The target is a tetratricopeptide repeat protein from Alphaproteobacteria, or possibly one domain of it.

Target sequence: MKENKLVKVDKLIRERKIDEAQFELSKLGSEFYKNPEYLYLRGKIFYLNKLYYLAIDTLLIALEFEQNNKNYNLIAEIYDVLGNKELSKKFLNFNSRLMAANSLKDELSGIYRKNH

Starting nanobody, numbered sequentially along the chain: QVQLQESGGGLVQAGGSLTLSCAVSGLTFSSYNFGWFRQAPGKEREFVAAIIVVNGLRYYTDSVKGRFTISRDNAKNTVFLQMNSLKPEDTAVYYCAANPARDWFGVAGPDGMDYWGQGTQVTVSS

Folding the sequences together gives this model.
């Protein structure tokens, strides 16, 4: 139900229908305002509208609810566009550490059913 | 304090036109998004149109697209809804609403607007 509406927005972004994606996202009520995927999509749409600091602020809020590779990666991309290589590298480092931690967690926990 | 005052409603025959106005006071007009919502008897309030202050984008619900136009006049602190080719199903109380520029992702949703007018009745007869 909530995921279905967010999947529609993500699809519109992938189809390069940014104004439509923004409108569909703007229809959603307050039950989404703390949802990490919703916040990622908001940040992505801000970024695609070149509202870089709004995008970063939104993605940082999303990370407060759930750490996620795509948020770190997008923040790093935005700082690169802004010419701040130091912060861009910092967020790429967070992304790399998250991926390494997730890989180690899977290995140590023995969760390999998807790994075959 | 913040006031949104709608005017321009009334009775009109199907196919006719009306212009709604929303006079805004008590806020920095250029820092807000504005929208129109409507509520027909026995139905939930529904989104009609919005104008986004940051980039000037205008959103419309599908049933009014091509017939309704939202606009704003910064000199008069007034928001307009031009309604053409009116249909009986457009009959409703129309509300003007506002939220701050940074909250534009709430303009079309049920919970996103901070300020509301008292509404103006539009009645479209057959």
């Amino acid at each position: 139900m909530k995921e279905n509406k967010l999947v529609k927005v993500d699809k519109l972004i992938r189809e390069r229908k940014i104004d439509e994606a923004q409108f569909e996202l703007s229809k959603l009520g307050s039950e989404f305002y703390k949802n990490p995927e919703y916040l990622y999509l908001r940040g992505k749409i801000f970024y695609l509208n070149k509202l870089y600091y709004l995008a970063i602020d939104t993605l940082l809020i999303a990370l407060e609810f759930e750490q996620n590779n795509k948020n770190y990666n997008l923040i790093a991309e935005i700082y690169d566009v802004l010419g701040n290589k130091e912060l861009s590298k910092k967020f790429l480092n967070f992304n790399s550490r998250l991926m390494a931690a997730n890989s180690l967690k899977d290995e140590l926990s023995g969760i390999y059913r998807k790994n075959h | 304090q913040v006031q949104l005052q709608e005017s321009g409603g009334g009775l009109v025959q199907a196919g006719g036109s009306l212009t709604l106005s929303c006079a805004v006071s008590g806020l920095t007009f250029s820092s807000y998004n504005f929208g129109w919502f409507r509520q027909a008897p026995g139905k939930e309030r529904e989104f009609v149109a919005a104008i986004i202050v940051v980039n000037g984008l205008r959103y419309y619900t599908d049933s009014v697209k091509g017939r309704f136009t939202i606009s704003r006049d910064n000199a008069k602190n007034t928001v307009f809804l031009q309604m053409n080719s009116l249909k009986p199903e457009d009959t409703a109380v129309y509300y003007c609403a506002a939220n701050p520029a940074r909250d534009w992702f709430g303009v079309a949703g049920p919970d996103g607007m901070d300020y509301w007018g008292q509404g103006t009745q539009v009645t479209v007869s057959s």

Every structure and binding outcome here comes from computer prediction, and none is measured.

## Trial 1: Tyr59→Arg

The binder's Tyr59, in CDR2, hydrogen-bonds to target Gln22 and packs against it and Phe23. Say we engineer Tyr59→Arg into the binder. Is the prediction a gain, a loss, or no real change in binding?

Result: A large loss. No reliable bound structure emerges. Arginine can donate hydrogen bonds, but it is probably a poor substitute for a ring against Phe23.

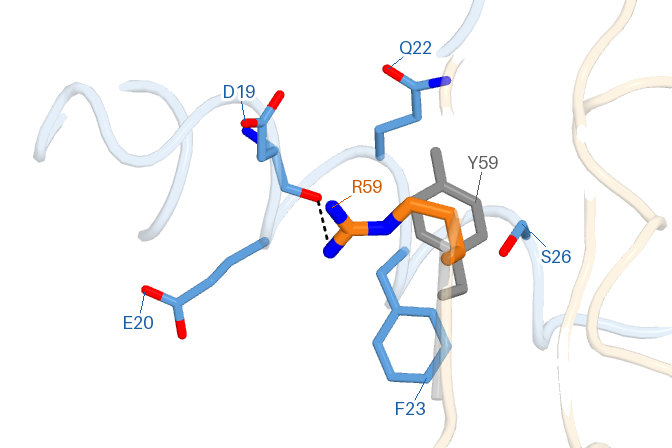
Tyr59→Arg near target Gln22 and Phe23, with the old side chain gray, the new one orange and target residues blue. Dashes in these pictures mark polar contacts in a single prediction; the text counts only contacts that most of the models share.

## Trial 2: Tyr59→Ala

Does Tyr59→Ala, which trims that same binder side chain to a methyl group, leave predicted binding unchanged?

Result: No, it falls sharply, again without a trustworthy placement. Since both a long and a short replacement fare badly, tyrosine's ring and hydroxyl likely contribute something specific.

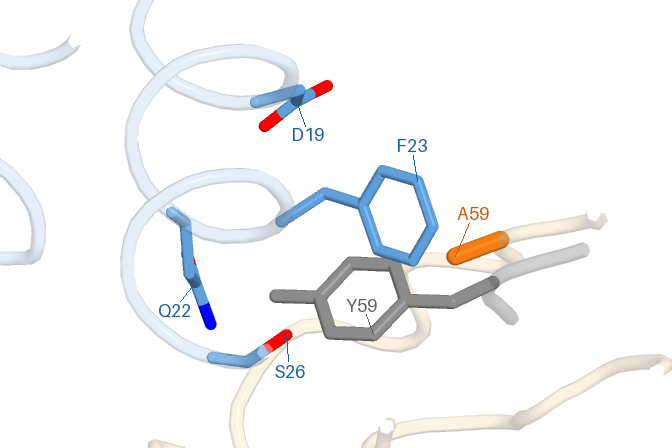
Tyr59→Ala near target Gln22 and Phe23.

## Trial 3: Ser31→Arg and Asp111→Glu

Binder Ser31, in CDR1, has no consistent target contact. Asp111, in CDR3, hydrogen-bonds to target Ser30, including its backbone, close to the like-charged Glu31. Do Ser31→Arg and Asp111→Glu together favor or disfavor predicted binding?

Result: They strongly disfavor it, leaving the binding geometry uncertain. Glutamate's extra length might disturb the fit at Ser30, but either substitution could be responsible.

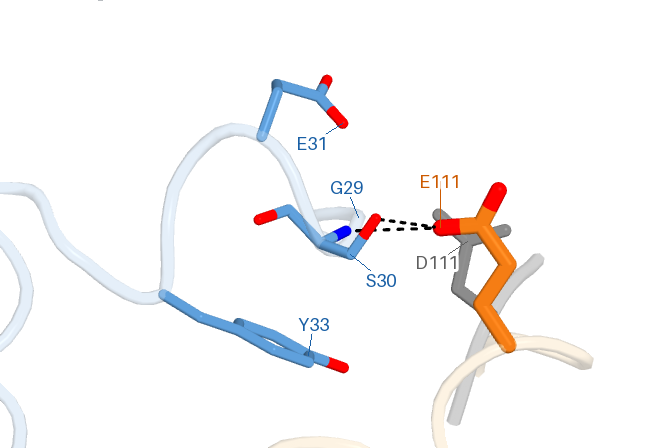
Asp111→Glu near target Ser30 and Glu31.

## Trial 4: Val107→Asp

Val107, in the binder's CDR3, only grazes target Ser26. Does Val107→Asp make the modelled binder stickier?

Result: No, far less sticky, with no convincing complex. The slight original contact does not explain this. Valine may support the loop's shape, or a charge may be costly here.

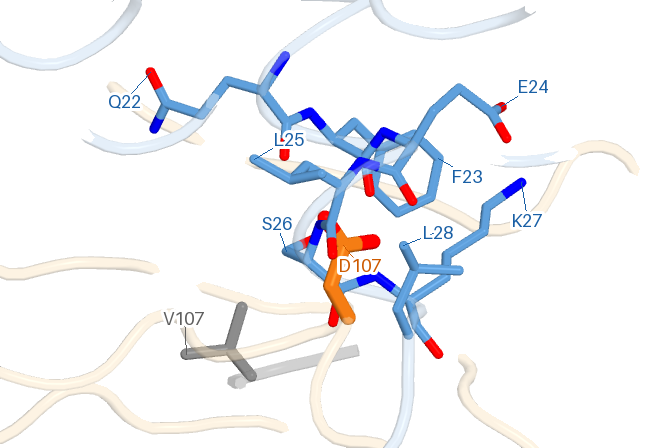
Val107→Asp, overlaid on the earlier design's pose, near target Ser26.

## Trial 5: Gly109→His

The binder's Gly109, also in CDR3, makes a backbone-to-backbone hydrogen bond with target Ser26. Suppose we introduce Gly109→His. Should we expect a gain, a loss, or no real change?

Result: A large predicted gain, and this design becomes the parent for the next substitutions. His109 lies against target Lys27, Leu28 and Gly29. Binder Asp111 replaces Pro110 against Gly29, and the binder's Gly112 gains a backbone hydrogen bond to target Tyr33. The flat ring probably helps by covering surface that glycine leaves bare.

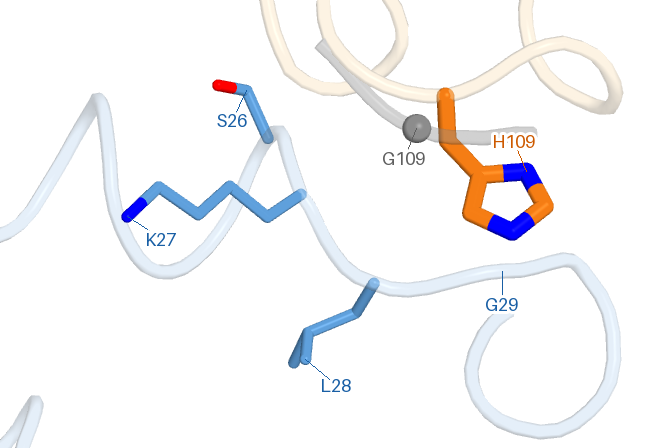
Gly109→His beside target Lys27, Leu28 and Gly29.

## Trial 6: Ala108→Glu and His109→Glu

Binder Ala108 nestles against target Phe23, Ser26 and Lys27, with a backbone hydrogen bond to Ser26. His109 covers Lys27 through Gly29. Do Ala108→Glu and His109→Glu leave computed binding unchanged?

Result: No, it drops steeply, and the binder finds no dependable position. Target Lys27 offers an opposite charge, but crowding at 108 or losing the ring at 109 may outweigh it.

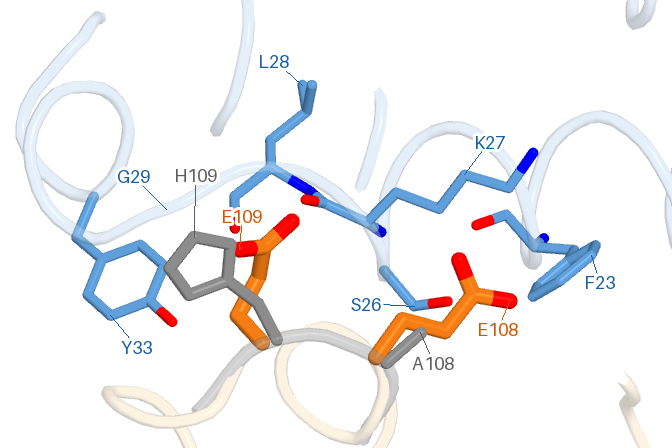
Ala108→Glu and His109→Glu, overlaid on the earlier design's pose, near target Phe23 and Ser26 through Gly29.

## Trial 7: His109→Val

Now only the binder's ring over target Lys27, Leu28 and Gly29 changes. Does His109→Val favor or disfavor binding in the model?

Result: It heavily disfavors it, yielding no credible complex. Simply having a side chain is apparently not enough. Short, branched valine may miss the surface histidine reaches, or strain the loop's backbone.

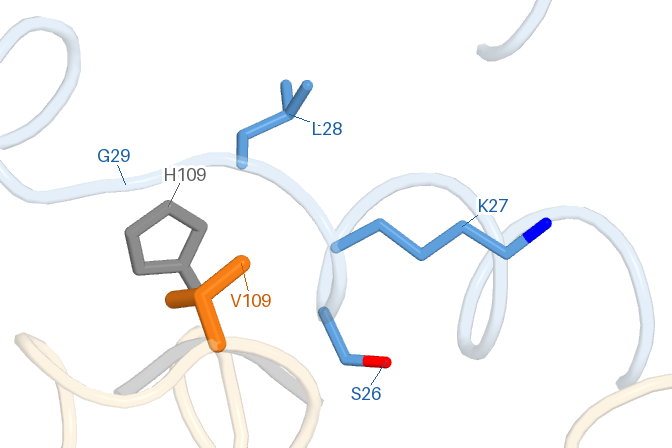
His109→Val near target Ser26 through Gly29.

## Trial 8: Asp111→Ser

The parent's Asp111 touches target Gly29 and Ser30 and makes two hydrogen bonds to Ser30, while sitting near the negative Glu31. Is the binder predicted to be stickier with Asp111→Ser?

Result: No, much less sticky. Ser111 retains only the hydrogen bond to Ser30's backbone. The lost bond and packing seem to matter more than any relief from charge repulsion.

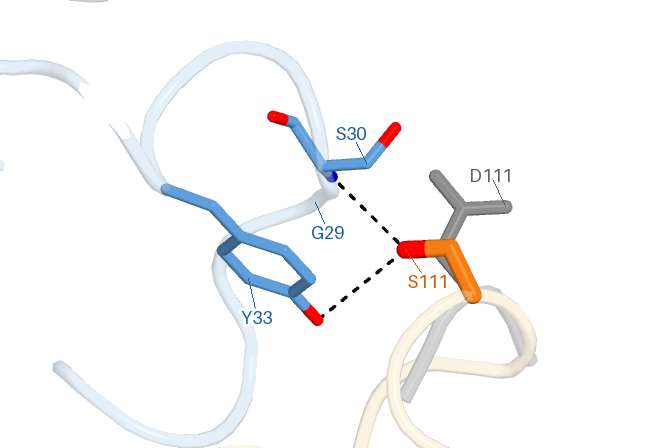
Asp111→Ser beside target Gly29 and Ser30.

## Trial 9: Trp104→Phe

Trp104, in the binder's CDR3, rests on target Gln22, Phe46 and Leu51. Say we make Trp104→Phe. Does the model show a gain, a loss, or no real change?

Result: A gain, and Phe104 joins the parent. It touches the same three residues, while binder Phe105 loses contact with Gln22 and Gly112 loses its bond to Tyr33. The contacts alone do not explain the improvement, though a smaller ring may fit this largely hydrophobic patch more comfortably.

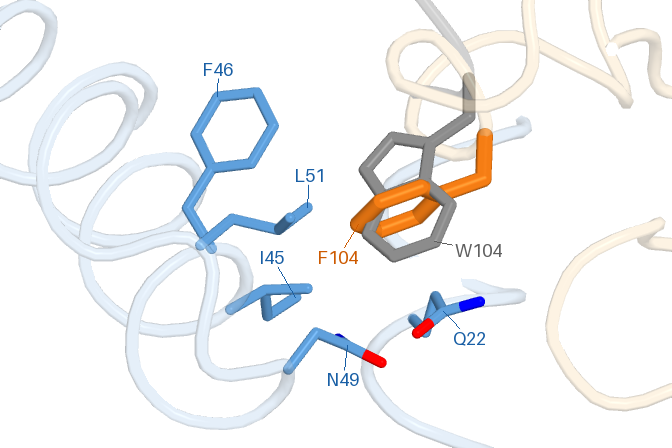
Trp104→Phe among target Gln22, Phe46 and Leu51.

## Trial 10: Arg102→Gln and Asp111→Glu

Binder Arg102, in CDR3, leans on target Leu54, while Asp111 sits against Gly29 and hydrogen-bonds to Ser30. Is predicted binding unchanged by Arg102→Gln with Asp111→Glu?

Result: No, it goes far down. Gln102 leaves Leu54 and just brushes target Phe46. Glu111 keeps both bonds to Ser30 but loses Gly29. Glu111 has now appeared in two unfavorable pairs, which casts suspicion on it without isolating its effect.

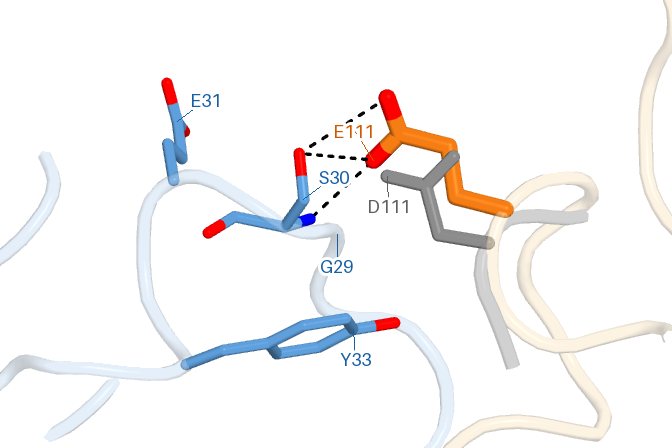
Asp111→Glu beside target Gly29, Ser30 and Glu31.

## Trial 11: Arg102→Lys

Arg102→Lys changes only the binder residue resting on target Leu54, keeping its positive charge. Does this favor or disfavor predicted binding?

Result: It does neither, and the parent keeps arginine. Lys102 makes only glancing contact with target Phe46 and Leu54, which suggests that close packing on Leu54 is not essential.

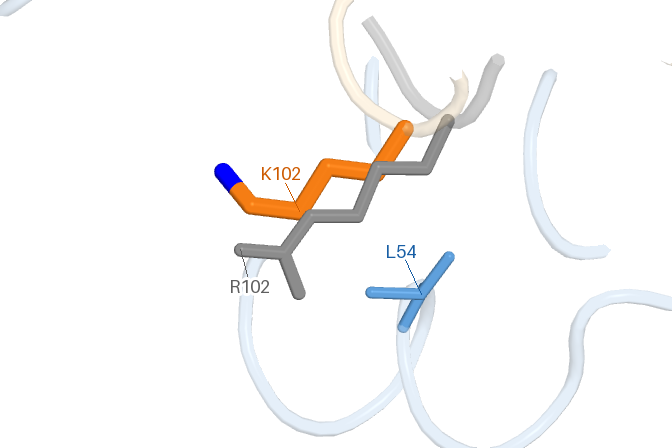
Arg102→Lys near target Leu54.

## Trial 12: Arg58→Lys and Phe105→Leu

Binder Arg58, in CDR2, makes no lasting target contact. Phe105, in CDR3, packs against target Arg42 and Phe46. Do Arg58→Lys and Phe105→Leu make the modelled binder stickier?

Result: Yes, stickier, and both carry forward. Lys58 also stays off the target, while Leu105 touches Gln22 and Ile45 as well as Arg42 and Phe46. Leucine may settle between these side chains better than a rigid ring does, although the two substitutions' contributions cannot be separated.

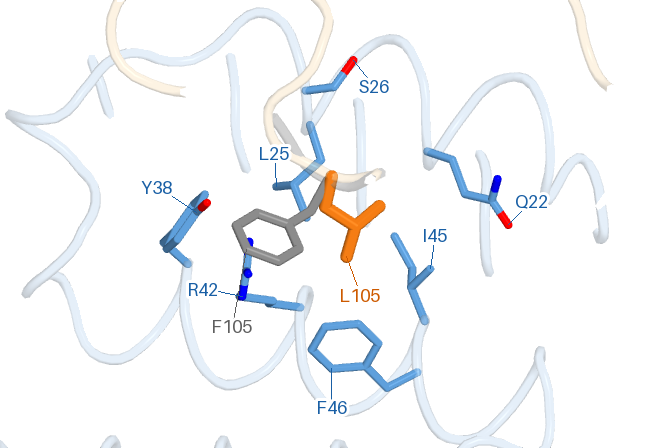
Phe105→Leu among target Gln22, Arg42, Ile45 and Phe46.

## Trial 13: Gly106→Tyr

Gly106, in the binder's CDR3, barely reaches target Ser26. Suppose we build in Gly106→Tyr. Is a gain, a loss, or no real change predicted?

Result: A large loss. Tyr106 packs against target Tyr33 and Arg42 and hydrogen-bonds to Arg42, so the new contacts do not account for the drop. The loop may need glycine's small size or backbone freedom.

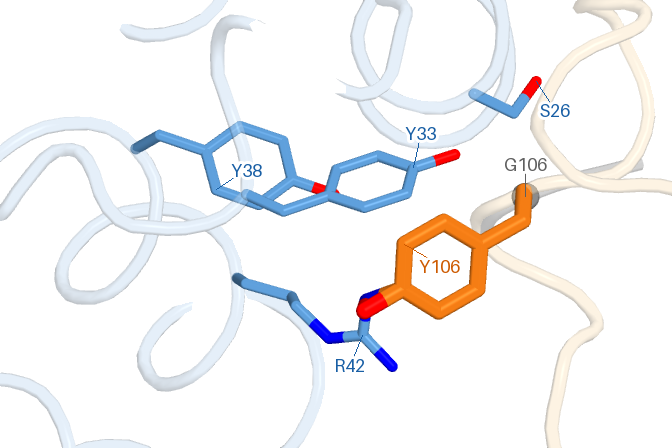
Gly106→Tyr beside target Tyr33 and Arg42.

## Trial 14: Leu105→Phe and His109→Gly

Binder Leu105 contacts target Gln22, Arg42, Ile45 and Phe46. His109 covers Lys27 through Gly29 and, in this parent, forms a backbone hydrogen bond with Ser26. Does restoring the starting residues, Leu105→Phe and His109→Gly, leave computed binding unchanged?

Result: No, it declines sharply. Phe105 trades Gln22 for Leu25, and Gly109 keeps only the backbone bond. Binder Pro110 replaces Asp111 against Gly29, and Tyr59 loses a hydrogen bond to target Asp19's backbone. Trial 5 suggests that removing histidine explains much of the loss.

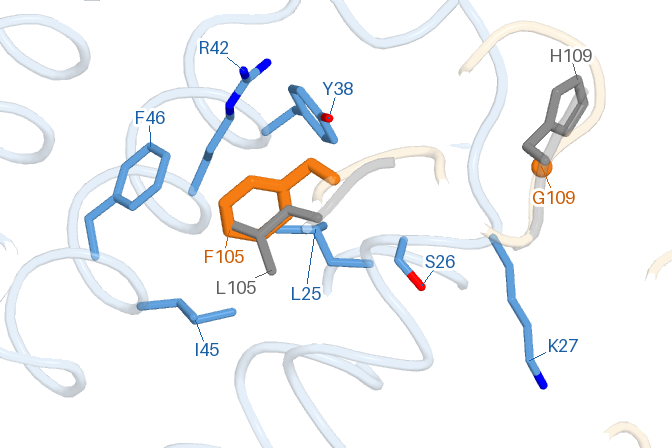
Leu105→Phe and His109→Gly near target Leu25, Ser26, Lys27, Arg42 and Phe46.

## Trial 15: Val107→Pro and Gly112→Ser

In the binder's CDR3, Val107 skims target Ser26 and Gly112 skims Tyr33. Does the model find Val107→Pro with Gly112→Ser favorable or unfavorable for binding?

Result: Strongly unfavorable. Pro107 has no stable contact, while Ser112 packs on Tyr33 and makes a backbone hydrogen bond to it. Binder Val54 and Asn55 reach target Asn49, and Val54 also meets Leu51. However, the binder's Tyr59 loses its bond to Gln22, and Phe104 leaves Gln22 and Phe46. The binder appears to shift, exchanging central contacts for peripheral ones, and either substitution could drive this.

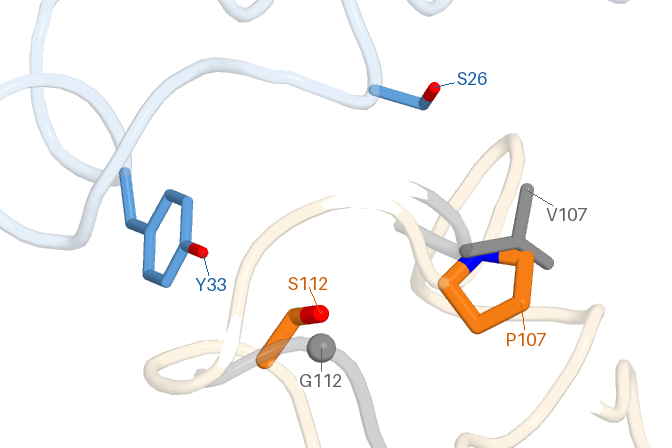
Val107→Pro and Gly112→Ser near target Ser26 and Tyr33.

## Trial 16: Phe104→Ser and Leu105→Lys

Binder Phe104 and Leu105 together cover target Gln22, Arg42, Ile45, Phe46 and Leu51. Are Phe104→Ser and Leu105→Lys expected to make the binder stickier?

Result: No, far less sticky, with no well-defined bound arrangement. The pair removes two hydrophobic side chains and probably brings a positive charge near Arg42. Either effect could be damaging.

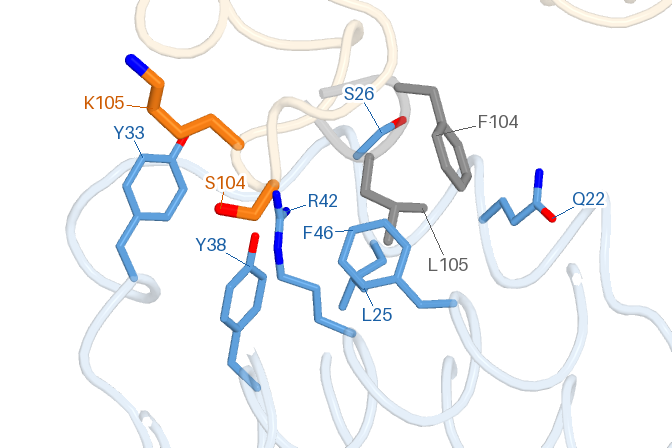
Phe104→Ser and Leu105→Lys, overlaid on the earlier design's pose, near target Gln22, Arg42 and Phe46.

## Trial 17: Gly106→Asp

Say we engineer Gly106→Asp, replacing the binder glycine that lightly touches target Ser26. Is the prediction a gain, a loss, or no real change?

Result: A loss, though milder than with tyrosine. Asp106 forms a salt bridge with target Arg42, while binder Asp111 loses contact with Gly29. Both replacements at 106 engage Arg42 yet fare worse, suggesting that glycine's compactness or flexibility is worth more.

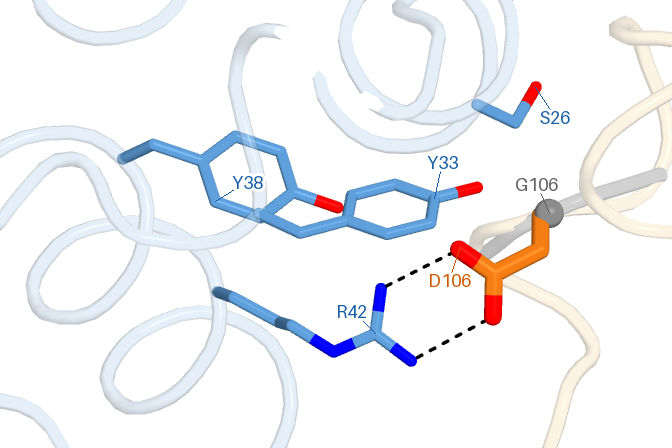
Gly106→Asp near target Arg42, with the old binder overlaid on the new pose.

## What this target wants

The best design comes from trial 12 and carries Arg58→Lys, Trp104→Phe, Phe105→Leu and Gly109→His. Its interface is confidently modelled, and its predicted binding is far better than the starting nanobody's.

Final sequence: QVQLQESGGGLVQAGGSLTLSCAVSGLTFSSYNFGWFRQAPGKEREFVAAIIVVNGLKYYTDSVKGRFTISRDNAKNTVFLQMNSLKPEDTAVYYCAANPARDFLGVAHPDGMDYWGQGTQVTVSS

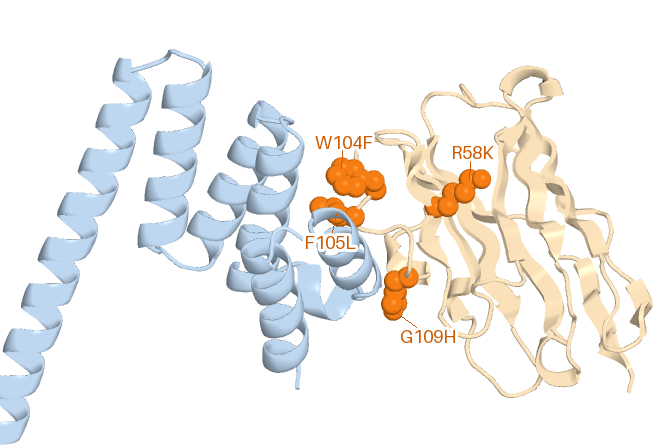
The final complex, with the target pale blue, the binder pale orange and side chains that differ from the start as orange spheres.

The predictions favor moderately sized hydrophobic residues at binder positions 104 and 105, phenylalanine and leucine, over the target patch around Phe46. They favor histidine at 109, lying along target Lys27 through Gly29, with the backbones of Ala108 and His109 bonded to Ser26. They also favor keeping the binder's Tyr59 against Asp19, Gln22 and Phe23, and its Asp111 on Ser30 despite nearby Glu31.

Around this core, binder Phe47 meets target Phe23, Leu57 meets Asp19, and Asp103 forms a salt bridge with Arg42, though none of these is varied. Position 102 accepts arginine or lysine.

The predictions argue against replacing Gly106, putting aspartate or possibly proline at 107, making 104 and 105 both polar, or making 108 and 109 both acidic. An extra hydrogen bond or salt bridge is no guarantee of improvement here, and seems less valuable than preserving the close fit of CDR3.